User: The target is a bacterial DUF5678 domain-containing protein: MTDKKRFLEKNSILIKEFDRYVLEHPAFANKIPDNALVVMHLEGDDEFNNWAKETAQSVAEKDNPIVYVTITELKPVRSRIEKLKLELAA

The starting antibody Fv, numbered sequentially along each chain, is: VH: QVQLVQSGAEVKKPGSSVKVSCKASGYTSDDYLISWVRQAPGQGLEYLGIIDLEDGETNYNEKFKGRVTITADKSTSTAYMELSSLRSEDTAVYYCARGPLMDFEIPNPEFVWGQGTMVTVSS VL: DVVMTQSPLSLPVTLGQPASISCRSSQSFLHLIAGPNLYWFQQRPGQSPRRLIYKVSKRDSGVPDRFSGSGSGTDFTLKISRVEAEDVGVYYCMQSFFFTLTFGQGTKLEIK

Predicted structure:
């Protein structure tokens, strides 16, 4: 997996989390200009953040203000199992 | 001017496997992927999976992940899709398509379809 | 996962009249770096699909300007300003997002 693909994978994970956040917080989307190019940053990951910033600067079209959404904390991944039962075979 | 040429039609029995090829020719650039999509008679388009010809990395539609295998031969610019444990419901035209990995970076990204391969599954 | 819902599924249109096809995504489409991208494809009878629109609103090379795409958020539209006989076929919206493609059900355009 190339560095570009590694960054794309991380970016897609953050985008999916951001999409869920916006669906749960619809008023937040109203704060983002309609023509804004939205760039995901993750606090503490300078390599990814530099890649995202450089990519945004290279692809921004005229009239696209660049807006950074910096995720400062992600909840840890947790099991969705609420209940389970262990049975030993005889 | 990228062209995708697929292998010919196949007739298969239930329970068997089929392997369809897709050869990319013409001028090509990096960061393009080969996708596999099928269309049953009178039905819509259904995504099966995707492969990067450069490094062979794949992603599958979860619906087919246990039955579909996508591979590539970089030296011949050819992708392959194999579907196992065939059923009559798998009768469809199978397409490959080529599009960019990062289409937002490319001002006019290519997206090209192969001619399709009819796979008929009948007892 | 993402679901793309098209309406109508069948669209009879008189020659020379406008046509409009809607596509709704279960995923929000903000203008994001390497985010979801929206395409429209045309499939004429007996042929492979052909790209009409990429990046929501950009026409592919050789696509007549009577075709236009628009939309934002979860709602997207393909418009044909004046339908011609050659426009008969099935139209699909599609989202691409990191190694995954998701198609709408298709809209069959017919001349009535």
């Amino acid at each position: 997996m190339t560095d570009k693909k590694r960054f794309l994978e991380k970016n897609s994970i953050l985008i999916k989390e951001f999409d869920r956040y916006v669906l749960e917080h619809p008023a937040f989307a109203n704060k983002i200009p309609d023509n804004a190019l939205v760039v995901m940053h993750l606090e503490g990951d300078d390599e990814f953040n530099n890649w995202a910033k450089e990519t945004a600067q290279s692809v921004a079209e005229k009239d696209n203000p660049i807006v950074y959404v910096t995720i400062t904390e992600l909840k840890p991944v947790r099991s969705r199992i609420e209940k389970l039962k262990l049975e030993l075979a005889a | 001017q990228v062209q995708l040429v697929q292998s010919g039609a196949e007739v298969k029995k239930p329970g068997s496997s089929v392997k369809v090829s897709c050869k990319a020719s013409g001028y090509t650039s990096d960061d393009y992927l080969i996708s596999w999509v099928r269309q049953a008679p009178g039905q819509g388009l259904e995504y099966l999976g995707i492969i990067d010809l450069e490094d062979g990395e794949t992603n599958y539609n979860e619906k087919f992940k246990g039955r579909v295998t996508i591979t590539a031969d970089k030296s011949t610019s050819t992708a392959y899709m194999e579907l196992s444990s065939l059923r009559s419901e798998d009768t469809a035209v199978y397409y490959c398509a080529r599009g960019p990995l990062m289409d937002f970076e490319i001002p006019n990204p290519e997206f090209v379809w192969g001619q399709g391969t009819m796979v008929t599954v009948s007892s | 996962d993402v679901v793309m819902t098209q309406s109508p599924l069948s669209l009879p249109v008189t020659l020379g009249q406008p046509a409009s096809i809607s596509c709704r995504s279960s995923q929000s489409f903000l203008h994001l770096i390497a985010g979801p991208n929206l395409y429209w494809f045309q499939q004429r009878p007996g042929q492979s699909p052909r790209r009409l629109i990429y990046k929501v609103s950009k026409r592919d090379s050789g696509v007549p300007d009577r075709f236009s795409g628009s939309g934002s958020g979860t709602d997207f539209t393909l418009k044909i300003s004046r339908v011609e006989a050659e426009d008969v076929g099935v139209y699909y919206c599609m989202q691409s997002f990191f190694f995954t493609l998701t198609f709408g059900q298709g809209t069959k355009l017919e001349i009535k």

Model: All structures and binding changes here come from computed predictions of each variant's interface, not from measurements.

User: What happens with heavy-chain M102Q/light-chain G35N?

Model: Heavy-chain Met102 rests against target Lys4 and Leu8, while light-chain Gly35 grazes target Ile15. The pair is predicted to be damaging, so the starting design remains the baseline. No reliable pose emerges. Lost hydrophobic contact or crowding at the glycine could be responsible.

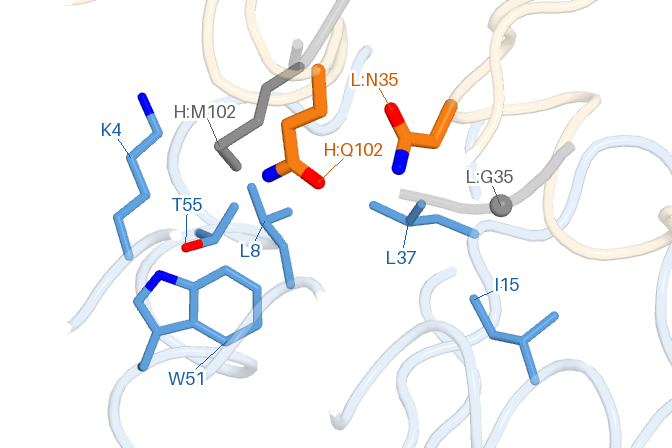
Heavy-chain M102Q/light-chain G35N near target Lys4, Leu8 and Ile15, with old side chains gray, new ones orange and target residues blue. Each close-up shows one of several predicted models, with close polar atoms joined by dashes; the discussion ignores those that don't recur across predictions.

User: What about heavy-chain L101W/light-chain Q27N?

Model: Heavy-chain Leu101 lies against target Lys5 and Leu8, and light-chain Gln27 brushes target Asp19. Predicted binding is greatly reduced, and the pose is uncertain. Tryptophan may be too bulky beside this helix, though neither edit is tested alone.

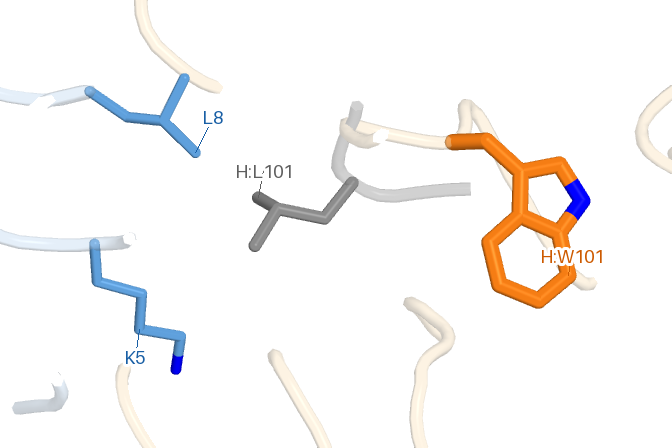
Heavy-chain L101W, overlaid on the baseline pose, beside target Lys5 and Leu8.

User: And light-chain H31N/L32F?

Model: Light-chain His31 contacts target Ala36 and Leu37 and shares a backbone hydrogen bond with Val38. Light-chain Leu32 sits among target Ile15, Phe18 and Val38. The modelled interface improves greatly, making this candidate the baseline. The asparagine keeps only the backbone bond, while the phenylalanine retains leucine's contacts and adds target Met40. Better filling of this hydrophobic patch is a plausible reason, but either edit could contribute.

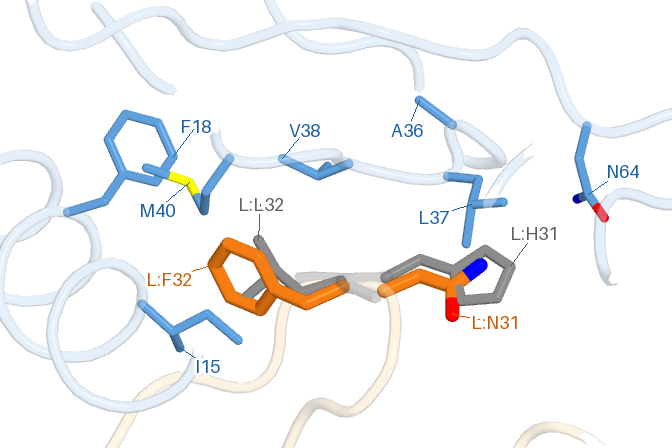
Light-chain H31N/L32F with target Ile15, Phe18, Ala36, Leu37, Val38 and Met40.

User: How does light-chain F32W/F97Y fare?

Model: Light-chain Phe32 occupies that patch, and light-chain Phe97 lies along target Ser12, Ile15 and Lys16. The result is a large predicted loss. Tryptophan reaches the same partners, but tyrosine hydrogen-bonds to the target's Ser12 backbone and leaves Ile15 and Lys16. Lost packing or a cramped tryptophan may outweigh a salt bridge gained between light-chain Lys58 and target Glu61.

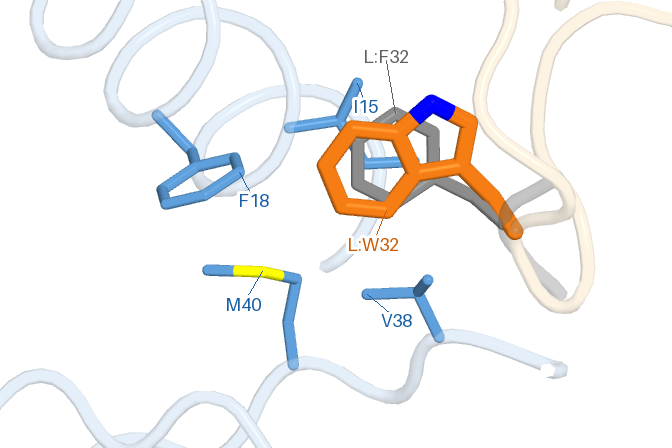
Light-chain F32W among target Ile15, Phe18, Val38 and Met40.

User: What does light-chain N31S/I33Y do?

Model: Both original residues bond to the backbone of target Val38. Light-chain Ile33 also bonds through its backbone to target Asn11, and nestles between the target's strand (Leu37, Val39) and helix (Trp51, Ala52, Thr55, Ala56). The candidate is computed to be strongly unfavorable, with no dependable pose. Tyrosine may be too large and polar for that pocket.

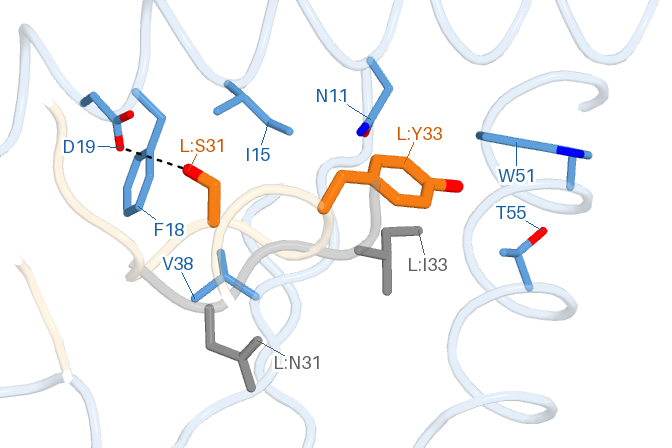
Light-chain N31S/I33Y near target Asn11, Val38, Trp51 and Thr55.

User: And light-chain F32I alone?

Model: The phenylalanine touches target Ile15, Phe18, Val38 and Met40. Predicted binding is reduced. Isoleucine keeps the first three but misses Met40, suggesting that the ring's reach matters.

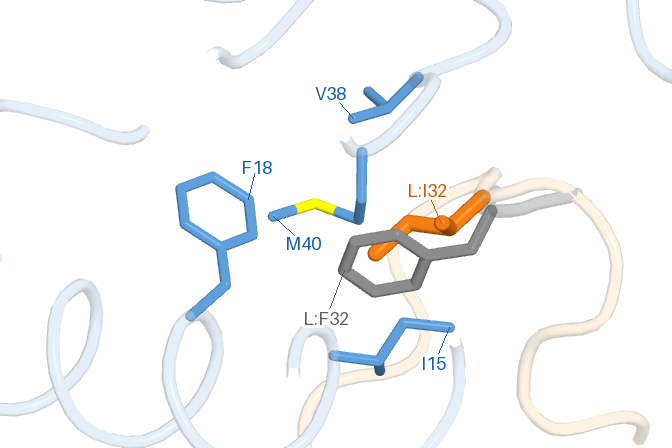
Light-chain F32I with target Ile15, Phe18, Val38 and Met40.

User: What about light-chain G35A?

Model: The glycine only skims target Ile15. The modelled interface deteriorates sharply. Alanine makes no lasting contact, and heavy-chain Phe104 loses target Val59. These small shifts hardly explain the size of the loss; the loop may need a backbone shape that favors glycine.

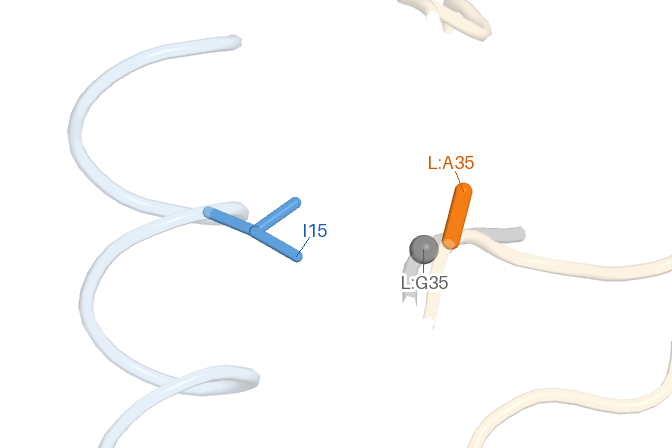
Light-chain G35A beside target Ile15.

User: How about heavy-chain E105L/light-chain F32S?

Model: Heavy-chain Glu105 lightly touches target Thr55 and Val59, while light-chain Phe32 covers the patch around target Phe18. The pair is predicted to be severely damaging, and the complex cannot be placed reliably. Small, polar serine probably leaves the patch unfilled, although the other edit may also matter.

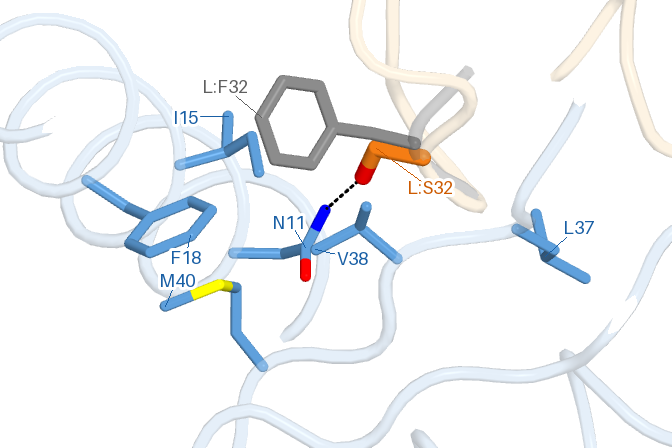
Light-chain F32S near target Asn11, Ile15, Phe18, Val38 and Met40.

User: And light-chain F32S/I33L?

Model: The phenylalanine covers that same patch, and the isoleucine fills the pocket between strand and helix. Predicted binding is much reduced. Serine hydrogen-bonds to target Asn11 but keeps only Ile15 of the patch. Leucine stays in the pocket without the backbone bonds to target Asn11 and Val38. Despite new contacts from heavy-chain Glu105 and light-chain Leu30, the loop seems poorly anchored.

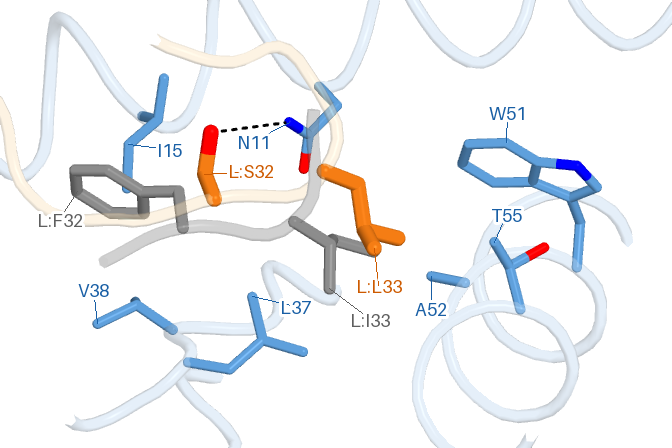
Light-chain F32S/I33L with target Asn11, Ile15, Leu37, Val38 and Trp51.

User: What comes of heavy-chain F104Y/light-chain A34L?

Model: Heavy-chain Phe104 meets target Leu8, Thr55 and Val59, and light-chain Ala34 grazes target Leu8, Asn11 and Ile15. This is computed to be unfavorable. The new leucine reaches target Leu8, Trp51 and Thr55, while the tyrosine loses Leu8. Two salt bridges appear elsewhere, but heavy-chain Asp52 and Leu101 stop pressing against target Lys5. Added bulk may displace the heavy chain.

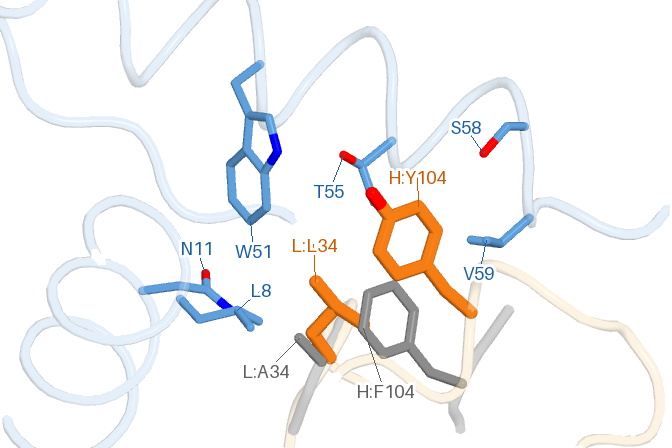
Heavy-chain F104Y/light-chain A34L near target Leu8, Trp51, Thr55 and Val59.

User: What about heavy-chain E57W?

Model: Heavy-chain Glu57 forms a salt bridge with target Lys5. There is a large predicted loss, with no trustworthy pose. A bulky, neutral ring probably disrupts the acidic cluster around that lysine, which includes heavy-chain Asp52 and Asp55.

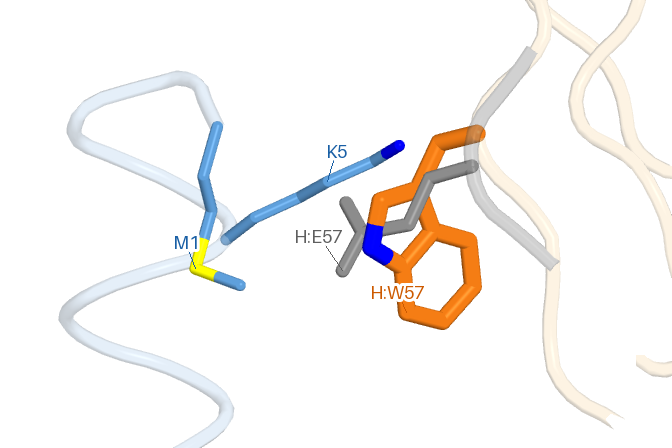
Heavy-chain E57W, overlaid on the baseline pose, near target Met1 and Lys5.

User: And light-chain I33L by itself?

Model: The isoleucine fills its pocket, with backbone bonds to target Asn11 and Val38. The edit is predicted to be advantageous and joins the baseline. Leucine keeps both bonds and touches target Val39, Ala52, Thr55 and Ala56, though no longer Leu37 or Trp51. Light-chain Leu30 gains target Val38, and heavy-chain Asp31 gains target Met1. Leucine's shape may seat the loop better, which points to serine as the problem in F32S/I33L.

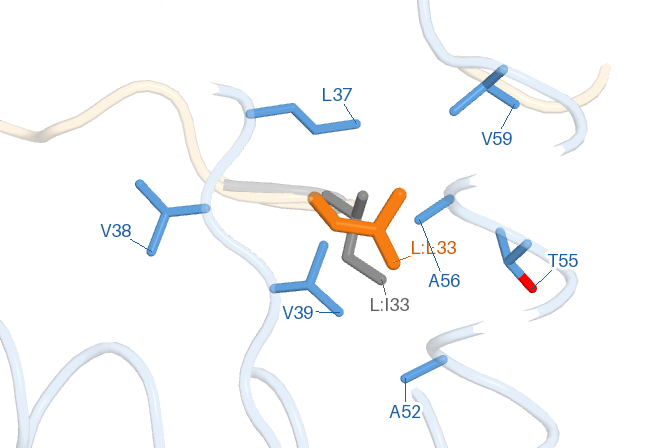
Light-chain I33L among target Leu37, Val39, Ala52, Thr55 and Ala56.

User: How does heavy-chain D31L/light-chain A34I fare?

Model: Heavy-chain Asp31 touches target Met1, and light-chain Ala34 brushes target Leu8, Asn11 and Ile15. The modelled interface deteriorates greatly. The leucine meets target Lys4, and the isoleucine meets target Leu8 and Trp51. Heavy-chain Phe104 loses target Leu8, hinting that larger residues at light-chain 34 compete for its space. Removing an acid near target Lys4 may also hurt.

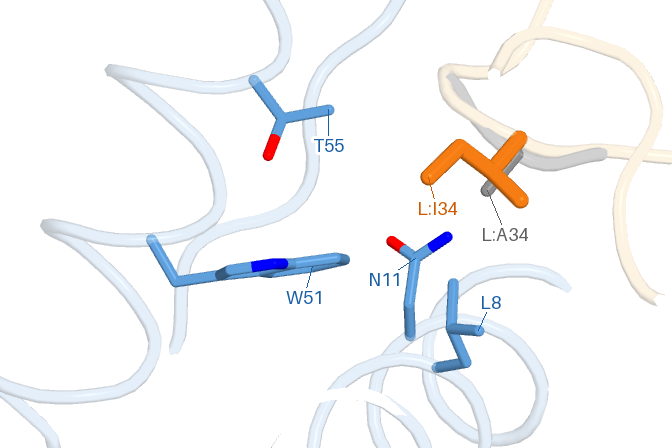
Light-chain A34I with target Leu8, Asn11, Trp51 and Thr55.

User: What about heavy-chain M102E/F104Y?

Model: The methionine lies against target Lys4 and Leu8, and the phenylalanine against target Leu8 and Thr55. The candidate is predicted to be damaging. Tyrosine keeps the ring's contacts and adds target Lys4, but glutamate finds no stable partner. Heavy-chain Leu101 also leaves target Lys5 and Leu8. A charge probably suits this hydrophobic contact poorly, though the edits are not separated.

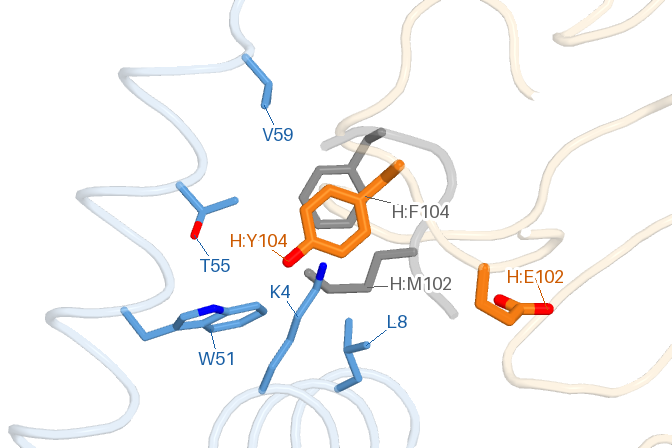
Heavy-chain M102E/F104Y near target Lys4, Leu8 and Thr55.

User: And light-chain S28N?

Model: The serine makes only glancing contact with target Asp19. Predicted binding is essentially unchanged, and the baseline keeps serine. Asparagine touches the same residue just as lightly, so this position probably contributes little.

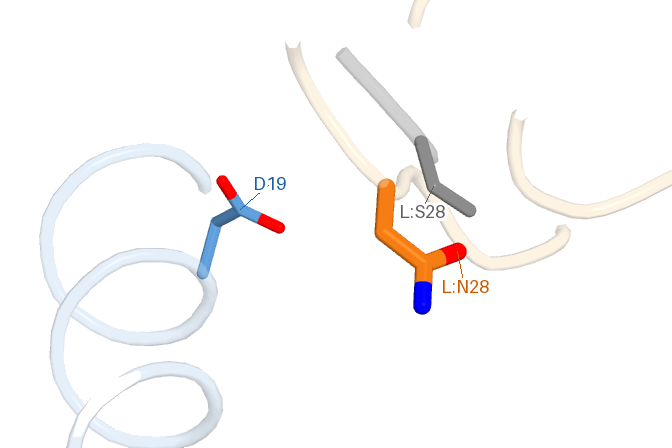
Light-chain S28N beside target Asp19.

User: What happens with light-chain F29N/L33H?

Model: Light-chain Phe29 skims target Asp19, while light-chain Leu33 supplies two backbone bonds and fills the pocket by target Val39. The pair is computed to be highly unfavorable, with no reliable pose. Burying polar histidine is a likely cost, although the phenylalanine might also support the loop.

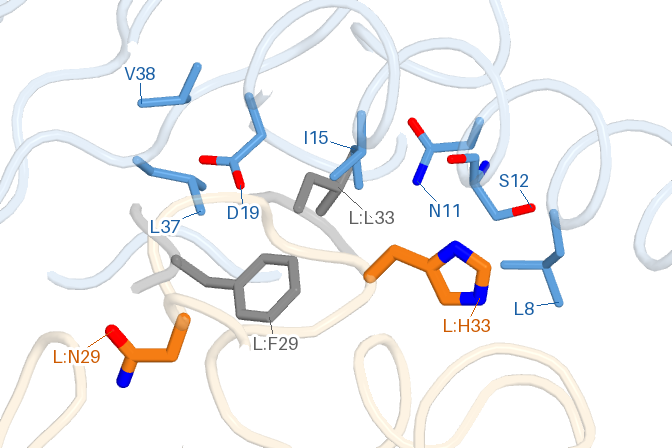
Light-chain F29N/L33H, overlaid on the baseline pose, near target Asn11, Asp19 and Val38.

User: How about light-chain L101W?

Model: Light-chain Leu101 has no persistent contact with the target. The edit brings a predicted gain and enters the baseline. Tryptophan has no such contact either, so direct contacts do not explain the result. It may reposition neighboring loops: light-chain Phe99 now meets target Lys5, although heavy-chain Asp31 loses target Met1 and heavy-chain Glu57 approaches the like-charged target Glu9.

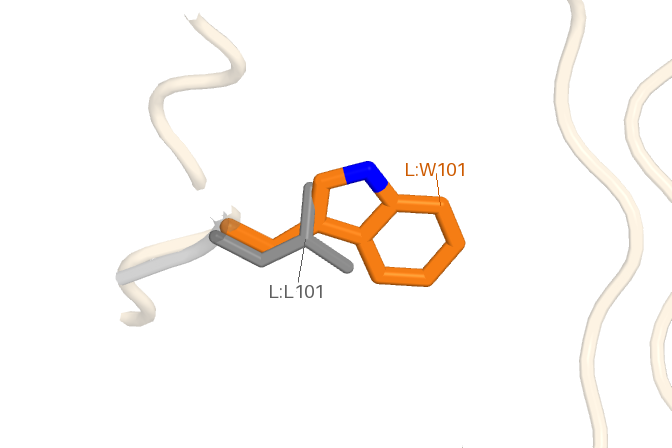
Light-chain L101W, with no target residue near enough to draw.

User: And light-chain N31V?

Model: The asparagine pairs backbone to backbone with target Val38. Predicted binding is reduced. Valine keeps that bond, so the contacts offer no explanation.

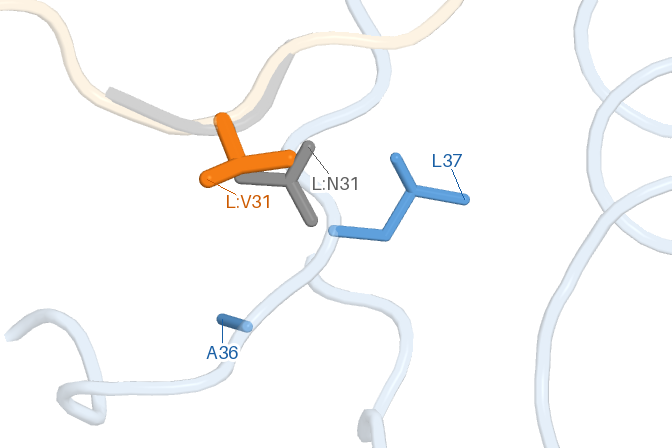
Light-chain N31V beside target Ala36 and Leu37.

User: Which design is best overall?

Model: The one carrying light-chain H31N/L32F/I33L/L101W. Its interface is confidently modelled, and predicted binding is greatly improved over the start. Its sequence is: VH: QVQLVQSGAEVKKPGSSVKVSCKASGYTSDDYLISWVRQAPGQGLEYLGIIDLEDGETNYNEKFKGRVTITADKSTSTAYMELSSLRSEDTAVYYCARGPLMDFEIPNPEFVWGQGTMVTVSS VL: DVVMTQSPLSLPVTLGQPASISCRSSQSFLNFLAGPNLYWFQQRPGQSPRRLIYKVSKRDSGVPDRFSGSGSGTDFTLKISRVEAEDVGVYYCMQSFFFTWTFGQGTKLEIK

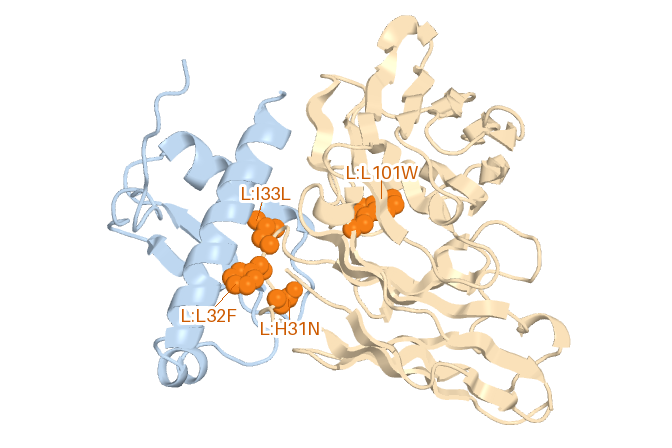
The final complex, with the target pale blue, the binder pale orange and side chains that differ from the start as orange spheres.

User: What does this target want from a binder?

Model: The predictions favor a light-chain CDR1 loop whose residues 31 and 33 pair with the backbone of target Val38, with asparagine preferred to valine at 31. Light-chain 32 does best as phenylalanine, spanning target Ile15, Phe18, Val38 and Met40. Light-chain 33 does best as leucine, between target Val39 and the helix bearing Ala52 and Ala56.

Along the target's first helix, the favored design keeps hydrophobic heavy-chain Leu101, Met102 and Phe104 around target Leu8, and light-chain Phe97 and Phe98 around target Ser12. Acidic heavy-chain Asp31, Asp52, Asp55 and Glu57 complement target Lys4 and Lys5. Light-chain Trp101 appears to help indirectly.

The predictions argue against enlarging light-chain Gly35 or trading heavy-chain Glu57 for a bulky neutral residue. Paired edits suggest, less firmly, avoiding polar or oversized residues at light-chain 32 and 33, extra bulk at light-chain 34 or heavy-chain 101, and polar residues at heavy-chain 102. In these models, new contacts seldom make up for disturbing the existing hydrophobic fit.